Single substitutions in a minibinder against a UspA-related protein

The target is the universal stress protein UspA related nucleotide-binding protein from Lactobacillaceae.

Target sequence: MVTEDDLTIESMHYNRLLLAVDDDDDDSSRKALNYACTVAKIYDIPLGIVSVLETGDLNIFQSLTPDDVDAARETLAKDLNTYVEKATAFGVQNAQPIVAEGRPAAAILDEVIPAFKPDLVIMGSHVRRGRLRLGHVASEVARDASVSVIIVR

Starting binder sequence: SDYIWVPPSTPENLLRRVEDLFEDFEKHLEELVEELREEGLSEEEVKEVVDEKRKEFYKLLRRFIERFLQ

The predicted pose of the binder on its target:
């Protein structure tokens, strides 16, 4: 229990943001982008924007062919560069596109967070059409991440 | 332009990826066998095509794993 004698409020802000995006253009995804860019601009901090190349986006032989994986990665990177260009035009000074590969939540938790070292992850609630995508990636990241997570509705 | 590439690097993610690749390959073979039989190939001809595809898959999978272990 915290009493008034022990409670002091001090300024706090995060120092390194990670925004996770995918192909869906829904309200929560746009709000997450807007919020991440707003915070990154206000505090002048790095913003990583990550998208995960899912194994289901390539057939089996494409997945094992370095040239085909490279092409898919470059296509995804081009899409991410649009986000970075918009963030930069908005006033984010250090926006970086990040491409990962695999199952989205696992890639974010086990590969991207350790590599990029954010202290805050931001993502949309991501309610997909149909019952199969009830924000599963967002809920898994929020549950298992060792850093702060904001799920934008 | 520039981007940060974060490849799968943990043993658990590698194993998960290999399992997924095997599952996808077996589904691919089932579809291929159905197509070959519809085209009129004998069971011997189907087996030869399948065996060749398995050799190709194992060769590619080995190179995939080797790249992750470097």
């Amino acid at each position: 229990m915290v009493t008034e004698d022990d409670l002091t409020i001090e300024s706090m802000h995060y120092n390194r943001l990670l925004l996770a995006v995918d192909d869906d253009d829904d309200d929560s995804s746009r709000k997450a982008l807007n919020y991440a860019c707003t915070v990154a601009k206000i505090y002048d901090i790095p913003l990583g924007i990550v998208s995960v190349l899912e194994t289901g986006d390539l057939n089996i032989f494409q997945s094992l062919t370095p040239d085909d994986v490279d092409a898919a990665r470059e296509t995804l990177a081009k899409d991410l560069n649009t986000y970075v260009e918009k963030a930069t035009a908005f006033g984010v000074q250090n926006a970086q596109p990040i491409v990962a590969e695999g199952r989205p939540a696992a890639a974010i938790l086990d590969e991207v967070i350790p590599a990029f070292k954010p202290d805050l992850v931001i993502m949309g609630s991501h309610v997909r059409r149909g019952r199969l995508r009830l924000g599963h990636v967002a809920s898994e990241v929020a549950r298992d991440a060792s850093v702060s997570v904001i799920i934008v509705r | 332009s520039d981007y940060i590439w974060v490849p799968p690097s943990t043993p658990e993610n590698l194993l998960r990826r290999v399992e997924d690749l095997f599952e996808d390959f077996e589904k691919h073979l089932e579809e291929l066998v159905e197509e070959l039989r519809e085209e009129g190939l004998s069971e011997e001809e189907v087996k030869e095509v399948v065996d060749e595809k398995r050799k190709e898959f194992y060769k590619l999978l080995r190179r995939f794993i080797e790249r992750f272990l470097q």

All structures and effects described here are computed, and none is confirmed by experiment.

The first variant carries L21F, in the binder's first helix, and is predicted to boost binding. The starting design has no reliably modelled position on the target, so Leu21 offers no contacts for comparison. Phe21 rests against target Ile60, Ser63 and Leu64, a largely nonpolar helical patch where a broad ring probably serves as an anchor. This variant becomes the reference, the design on which further substitutions are made and judged.

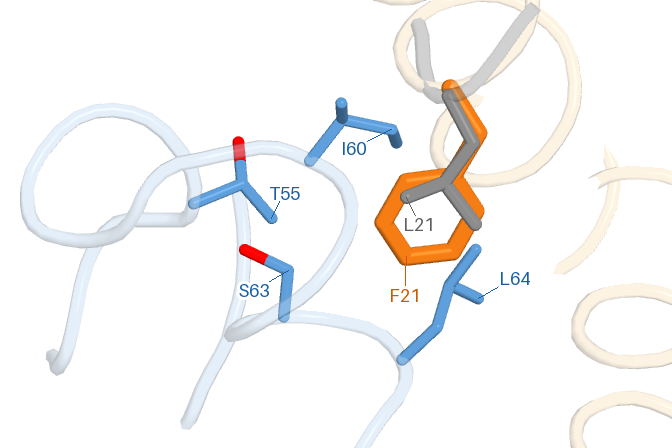
L21F beside target Thr55, Ile60, Ser63 and Leu64, with the old side chain gray, the new one orange and target residues blue. The close-ups each come from a single predicted structure, whose polar contacts are dashed; a bond that most other predictions lack is treated as absent in the text.

F21I, at the same position, is strongly disfavored by the calculation. With the ring gone from target Ile60, Ser63 and Leu64, the binder again cannot be placed with confidence. Isoleucine, like leucine, is hydrophobic, which suggests that this patch also calls for the size or flat shape of phenylalanine. Phe21 stays.

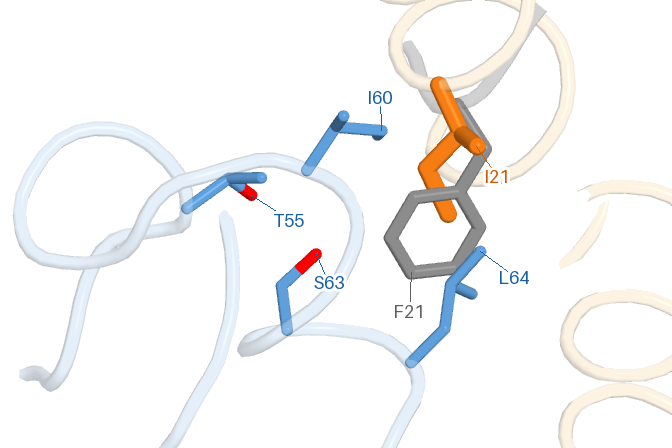
F21I with target Thr55, Ile60, Ser63 and Leu64.

Two turns along the helix, H28Y is predicted to be beneficial. His28 lies against target Phe61 alone, whereas Tyr28 reaches both Ile60 and Phe61. The larger ring plausibly covers more of the nonpolar patch, outweighing a contact lost between binder Trp5 and target Ala100. Tyr28 enters the reference.

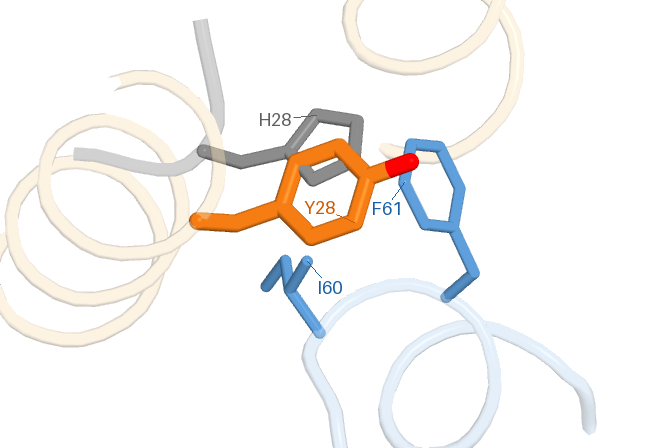
H28Y next to target Ile60 and Phe61.

D20I, also in the first helix, is predicted to diminish binding. Asp20 lies against target Arg103 and forms a salt bridge with it, while Ile20 only grazes target Thr55. The substitution appears to give up a charge pair with little nonpolar burial in return, and the reference keeps Asp20.

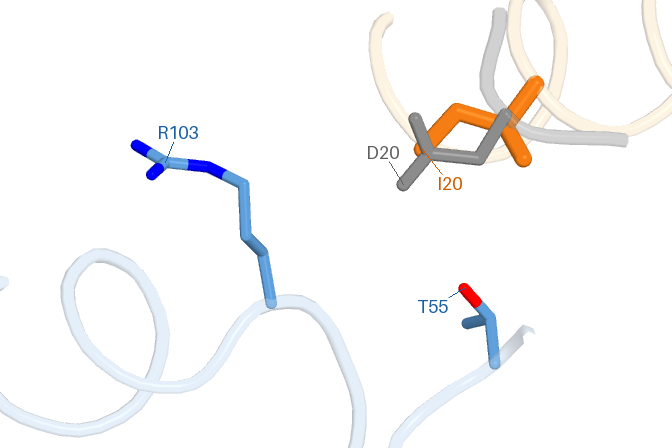
D20I near target Thr55 and Arg103.

In the binder's strand, W5M is predicted to be neutral. Trp5 contacts target Arg73 and Val99, and Met5 retains only Arg73. Elsewhere, binder Asn13 gains a hydrogen bond to the backbone of target Asp110 and a contact with target Glu111, while binder Arg17 trades its salt bridge with target Glu101 for contact with the adjacent Gly102. These shifts may cancel out. The substitution is not carried forward.

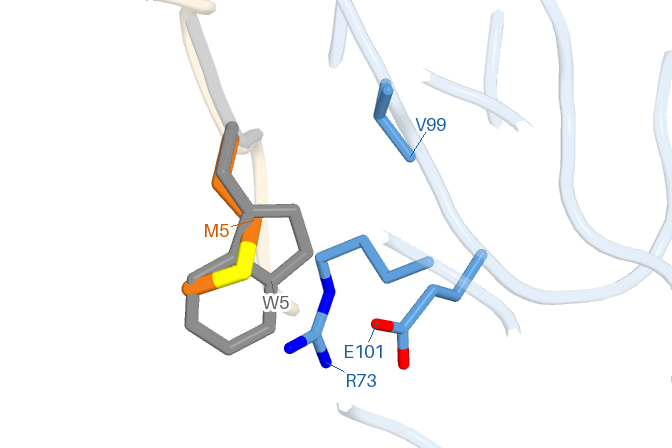
W5M with target Arg73, Val99 and Glu101.

The calculation favors P7G, in the loop after the strand. Both proline and glycine merely brush target Glu111, so local contacts do not explain the gain. Further away, binder Asn13 meets target Glu111, binder Arg17 meets target Gly102, and binder Asp24 leaves target Ile60 and forms a salt bridge with target Arg103. A more flexible loop may let the strand and helix settle better together. Gly7 is adopted.

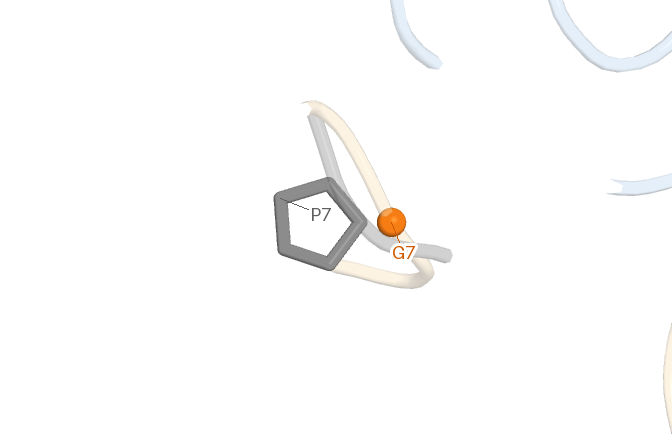
P7G in the binder loop, with no target residue near enough to be drawn.

V6T, in the strand, leaves predicted binding about unchanged. Val6 makes a main-chain hydrogen bond with target Val99 and sits against target Glu111, Val112 and Ala115. Thr6, similar in shape but more polar, has only marginal contact with target Val99 and Glu101. The contacts do not explain why this loss costs so little. Val6 remains in the reference.

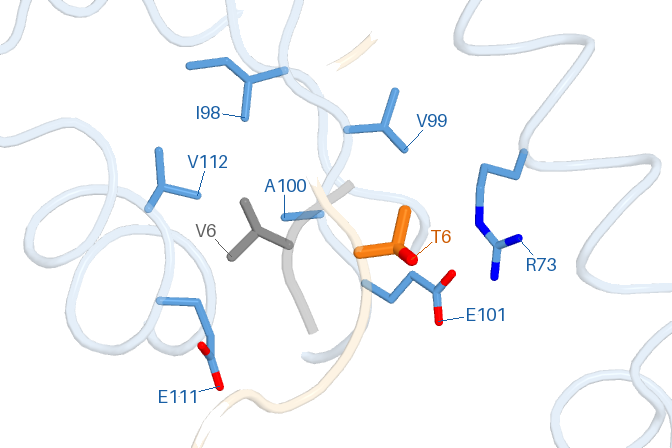
V6T among target residues including Ile98, Val99, Glu101, Glu111 and Val112.

The Y28D variant is predicted to be deleterious. Where Tyr28 covers target Ile60 and Phe61, Asp28 scarcely reaches Ile60, and binder Tyr3 also loses contact with target Arg73. A short, charged side chain is probably a poor partner for this nonpolar surface, consistent with tyrosine's advantage over the smaller, more polar histidine. Tyr28 is retained.

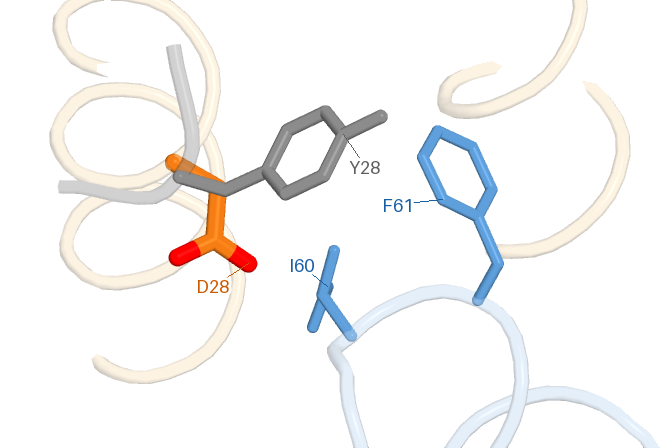
Y28D beside target Ile60 and Phe61.

Back in the strand, W5R is predicted to boost binding. In the current reference, Trp5 spreads over target Arg73, Val99, Ala100 and Glu101. Arg5 stays against Arg73, despite their like charges, and forms a salt bridge with Glu101 that may more than repay the repulsion. Binder Val6 and Arg16 gain contacts with target Ile98 and Asp110, respectively, and target Glu111 exchanges hydrogen bonds with binder Ser9 and Asn13 for a salt bridge with binder Arg17. The benefit may thus be spread over several residues. This variant is the new reference.

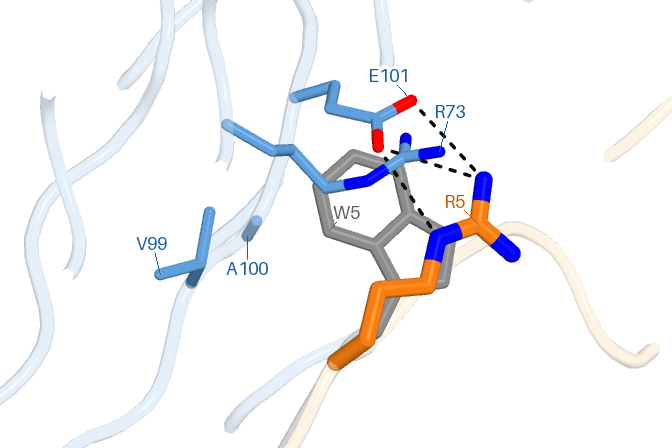
W5R with target Arg73, Val99, Ala100 and Glu101.

Near the binder's amino terminus, D2N is favored by the calculation. Asp2 only skims target Asn81 and Pro97, whereas Asn2 forms a hydrogen bond to Asn81 through its backbone. Since the bond comes from the main chain, the neutral amide presumably helps indirectly, perhaps by letting the terminal loop lie closer. Asn2 is carried forward.

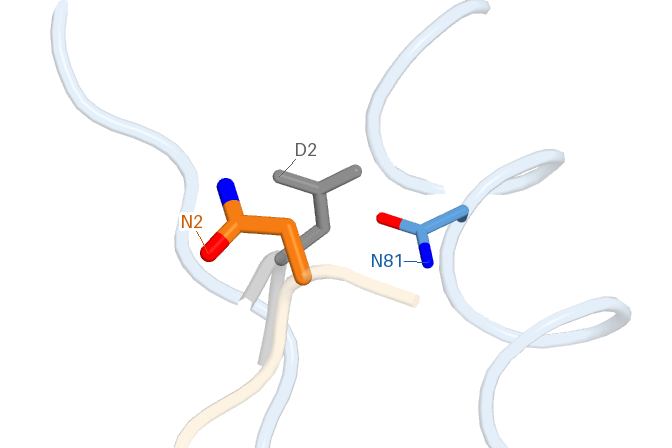
D2N next to target Asn81.

L29R, in the first helix, is predicted to be neutral. Neither leucine nor arginine makes a lasting contact with the target here, which probably explains why so large a chemical change matters so little. Nearby, target Ile60 gains contact with binder Asp24 and loses it with binder Phe25. The reference keeps Leu29.

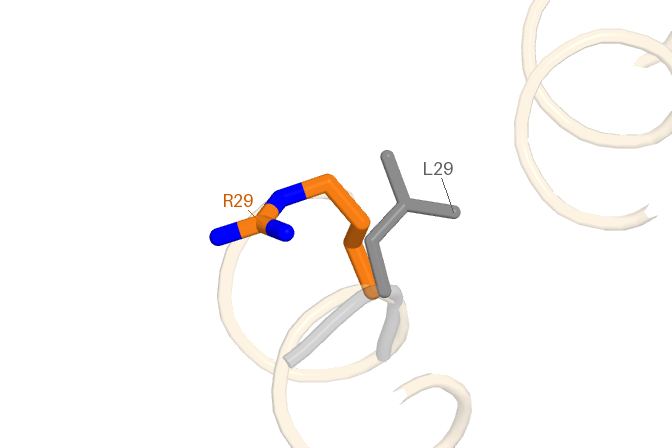
L29R on the binder helix, with no target residue close enough to show.

R17N, earlier in that helix, is predicted to diminish binding sharply. Arg17 lies along target Glu101, hydrogen bonds to its backbone and forms a salt bridge with target Glu111. Asn17 holds no consistent contact, and the salt bridge from binder Asp24 to target Arg103 also disappears. Binder Ser9 and Asn13 regain their hydrogen bonds to target Glu111, but these apparently cannot replace arginine's reach and charge. Arg17 stays.

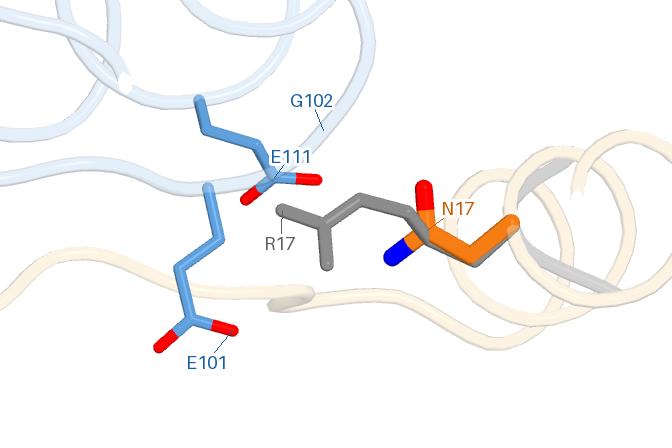
R17N with target Glu101, Gly102 and Glu111.

The calculation strongly disfavors R5M. Met5 fits against target Arg73, Val99 and Glu101 and removes the close pairing of positive charges, but it cannot form the salt bridge that Arg5 makes with Glu101. Methionine and tryptophan fare alike in the earlier comparison, and arginine is preferred to each, so charge pairing seems to matter more here than nonpolar bulk. Arg5 is retained.

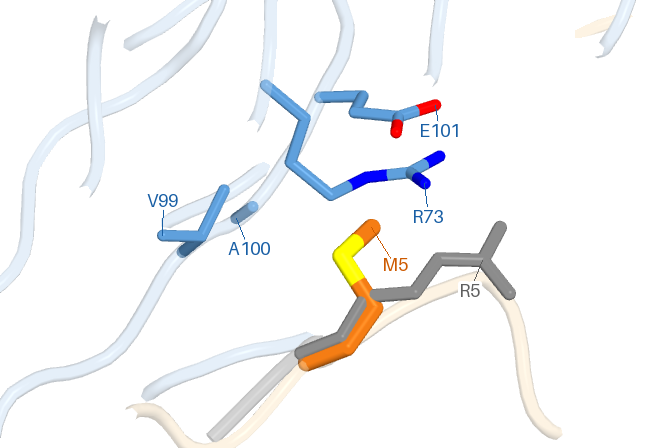
R5M beside target Arg73, Val99, Ala100 and Glu101.

E23K reverses a charge on the first helix and is predicted to be deleterious. Glu23 forms a salt bridge with target Arg103, which Lys23 hardly contacts. Together with D20I, this suggests that the arginine is best met by acidic binder residues. The reference is unchanged.

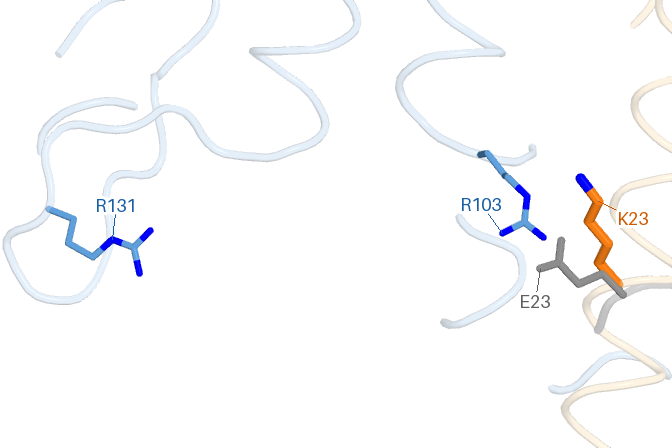
E23K near target Arg103 and Arg131.

F21L restores the starting residue and is predicted to diminish binding greatly. Leu21 touches target Ile60 and Leu64, just as Phe21 does in the reference, and binder Asn13 even gains packing and a hydrogen bond with target Glu111. The identity of the partners therefore does not explain the loss. The ring probably fills the site more completely, in keeping with both earlier variants at this position. Phe21 is kept.

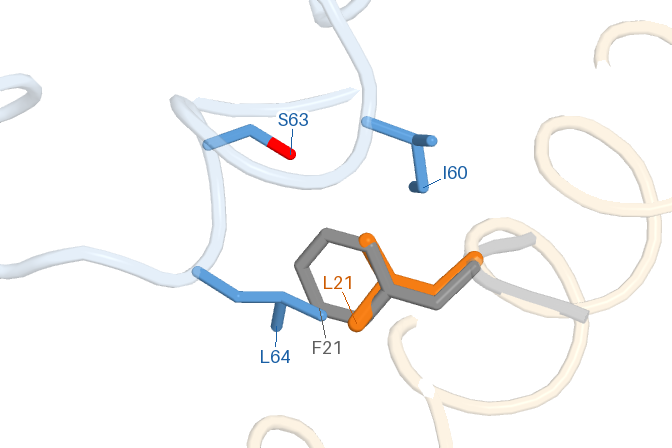
F21L with target Ile60, Ser63 and Leu64.

V6I is neither favored nor disfavored by the calculation. Like Val6, Ile6 nestles against target Ile98, Glu111, Val112 and Ala115 and makes the main-chain hydrogen bond with target Val99. The site seems to accept the extra carbon without rewarding it, and Val6 stays.

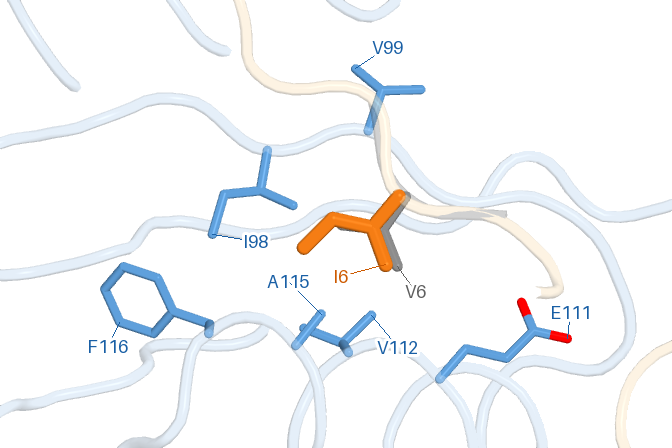
V6I among target Ile98, Val99, Glu111, Val112, Ala115 and Phe116.

The best design overall is D2N+W5R+P7G+L21F+H28Y. It is predicted to bind far better than the starting design, and its interface is modelled with confidence.

Final binder sequence: SNYIRVGPSTPENLLRRVEDFFEDFEKYLEELVEELREEGLSEEEVKEVVDEKRKEFYKLLRRFIERFLQ

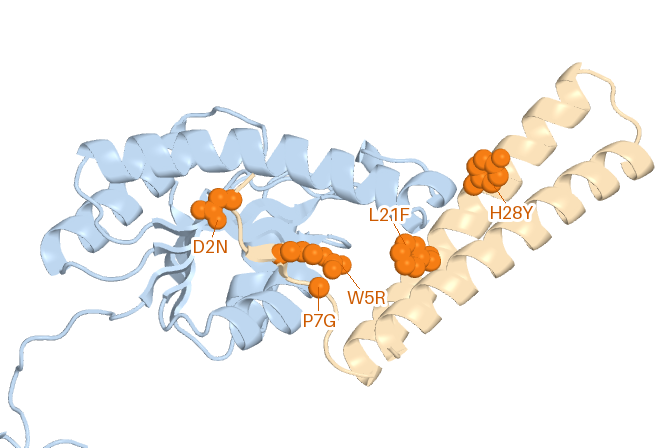
The whole final complex, with the target pale blue, the binder pale orange and side chains that differ from the start as orange spheres.

The predictions favor a binder that engages three parts of this target. The nonpolar patch of target Ile60, Phe61 and Leu64 is best covered by large aromatic rings, phenylalanine at binder position 21 and tyrosine at 28. Binder Phe25, Phe57, Leu60 and Phe64 also lie on this patch, although no variant tests them. The target strand at Pro97 and Val99 pairs with the backbone of binder Ile4 and Val6, and position 6 accepts valine, isoleucine or threonine about equally. On either side of the binder's strand, asparagine is favored over aspartate at position 2, and glycine over proline at 7.

The third part is charged, and here the predictions favor complementary side chains: arginine at binder positions 5 and 17 for target Glu101 and Glu111, and acidic residues at 20 and 23, accompanied by the untested Asp24, around target Arg103. The changes most to be avoided, by their computed cost, are leucine or isoleucine at 21 and uncharged replacements for Arg5 or Arg17. Aspartate at 28, isoleucine at 20 and lysine at 23 carry smaller but clear predicted penalties.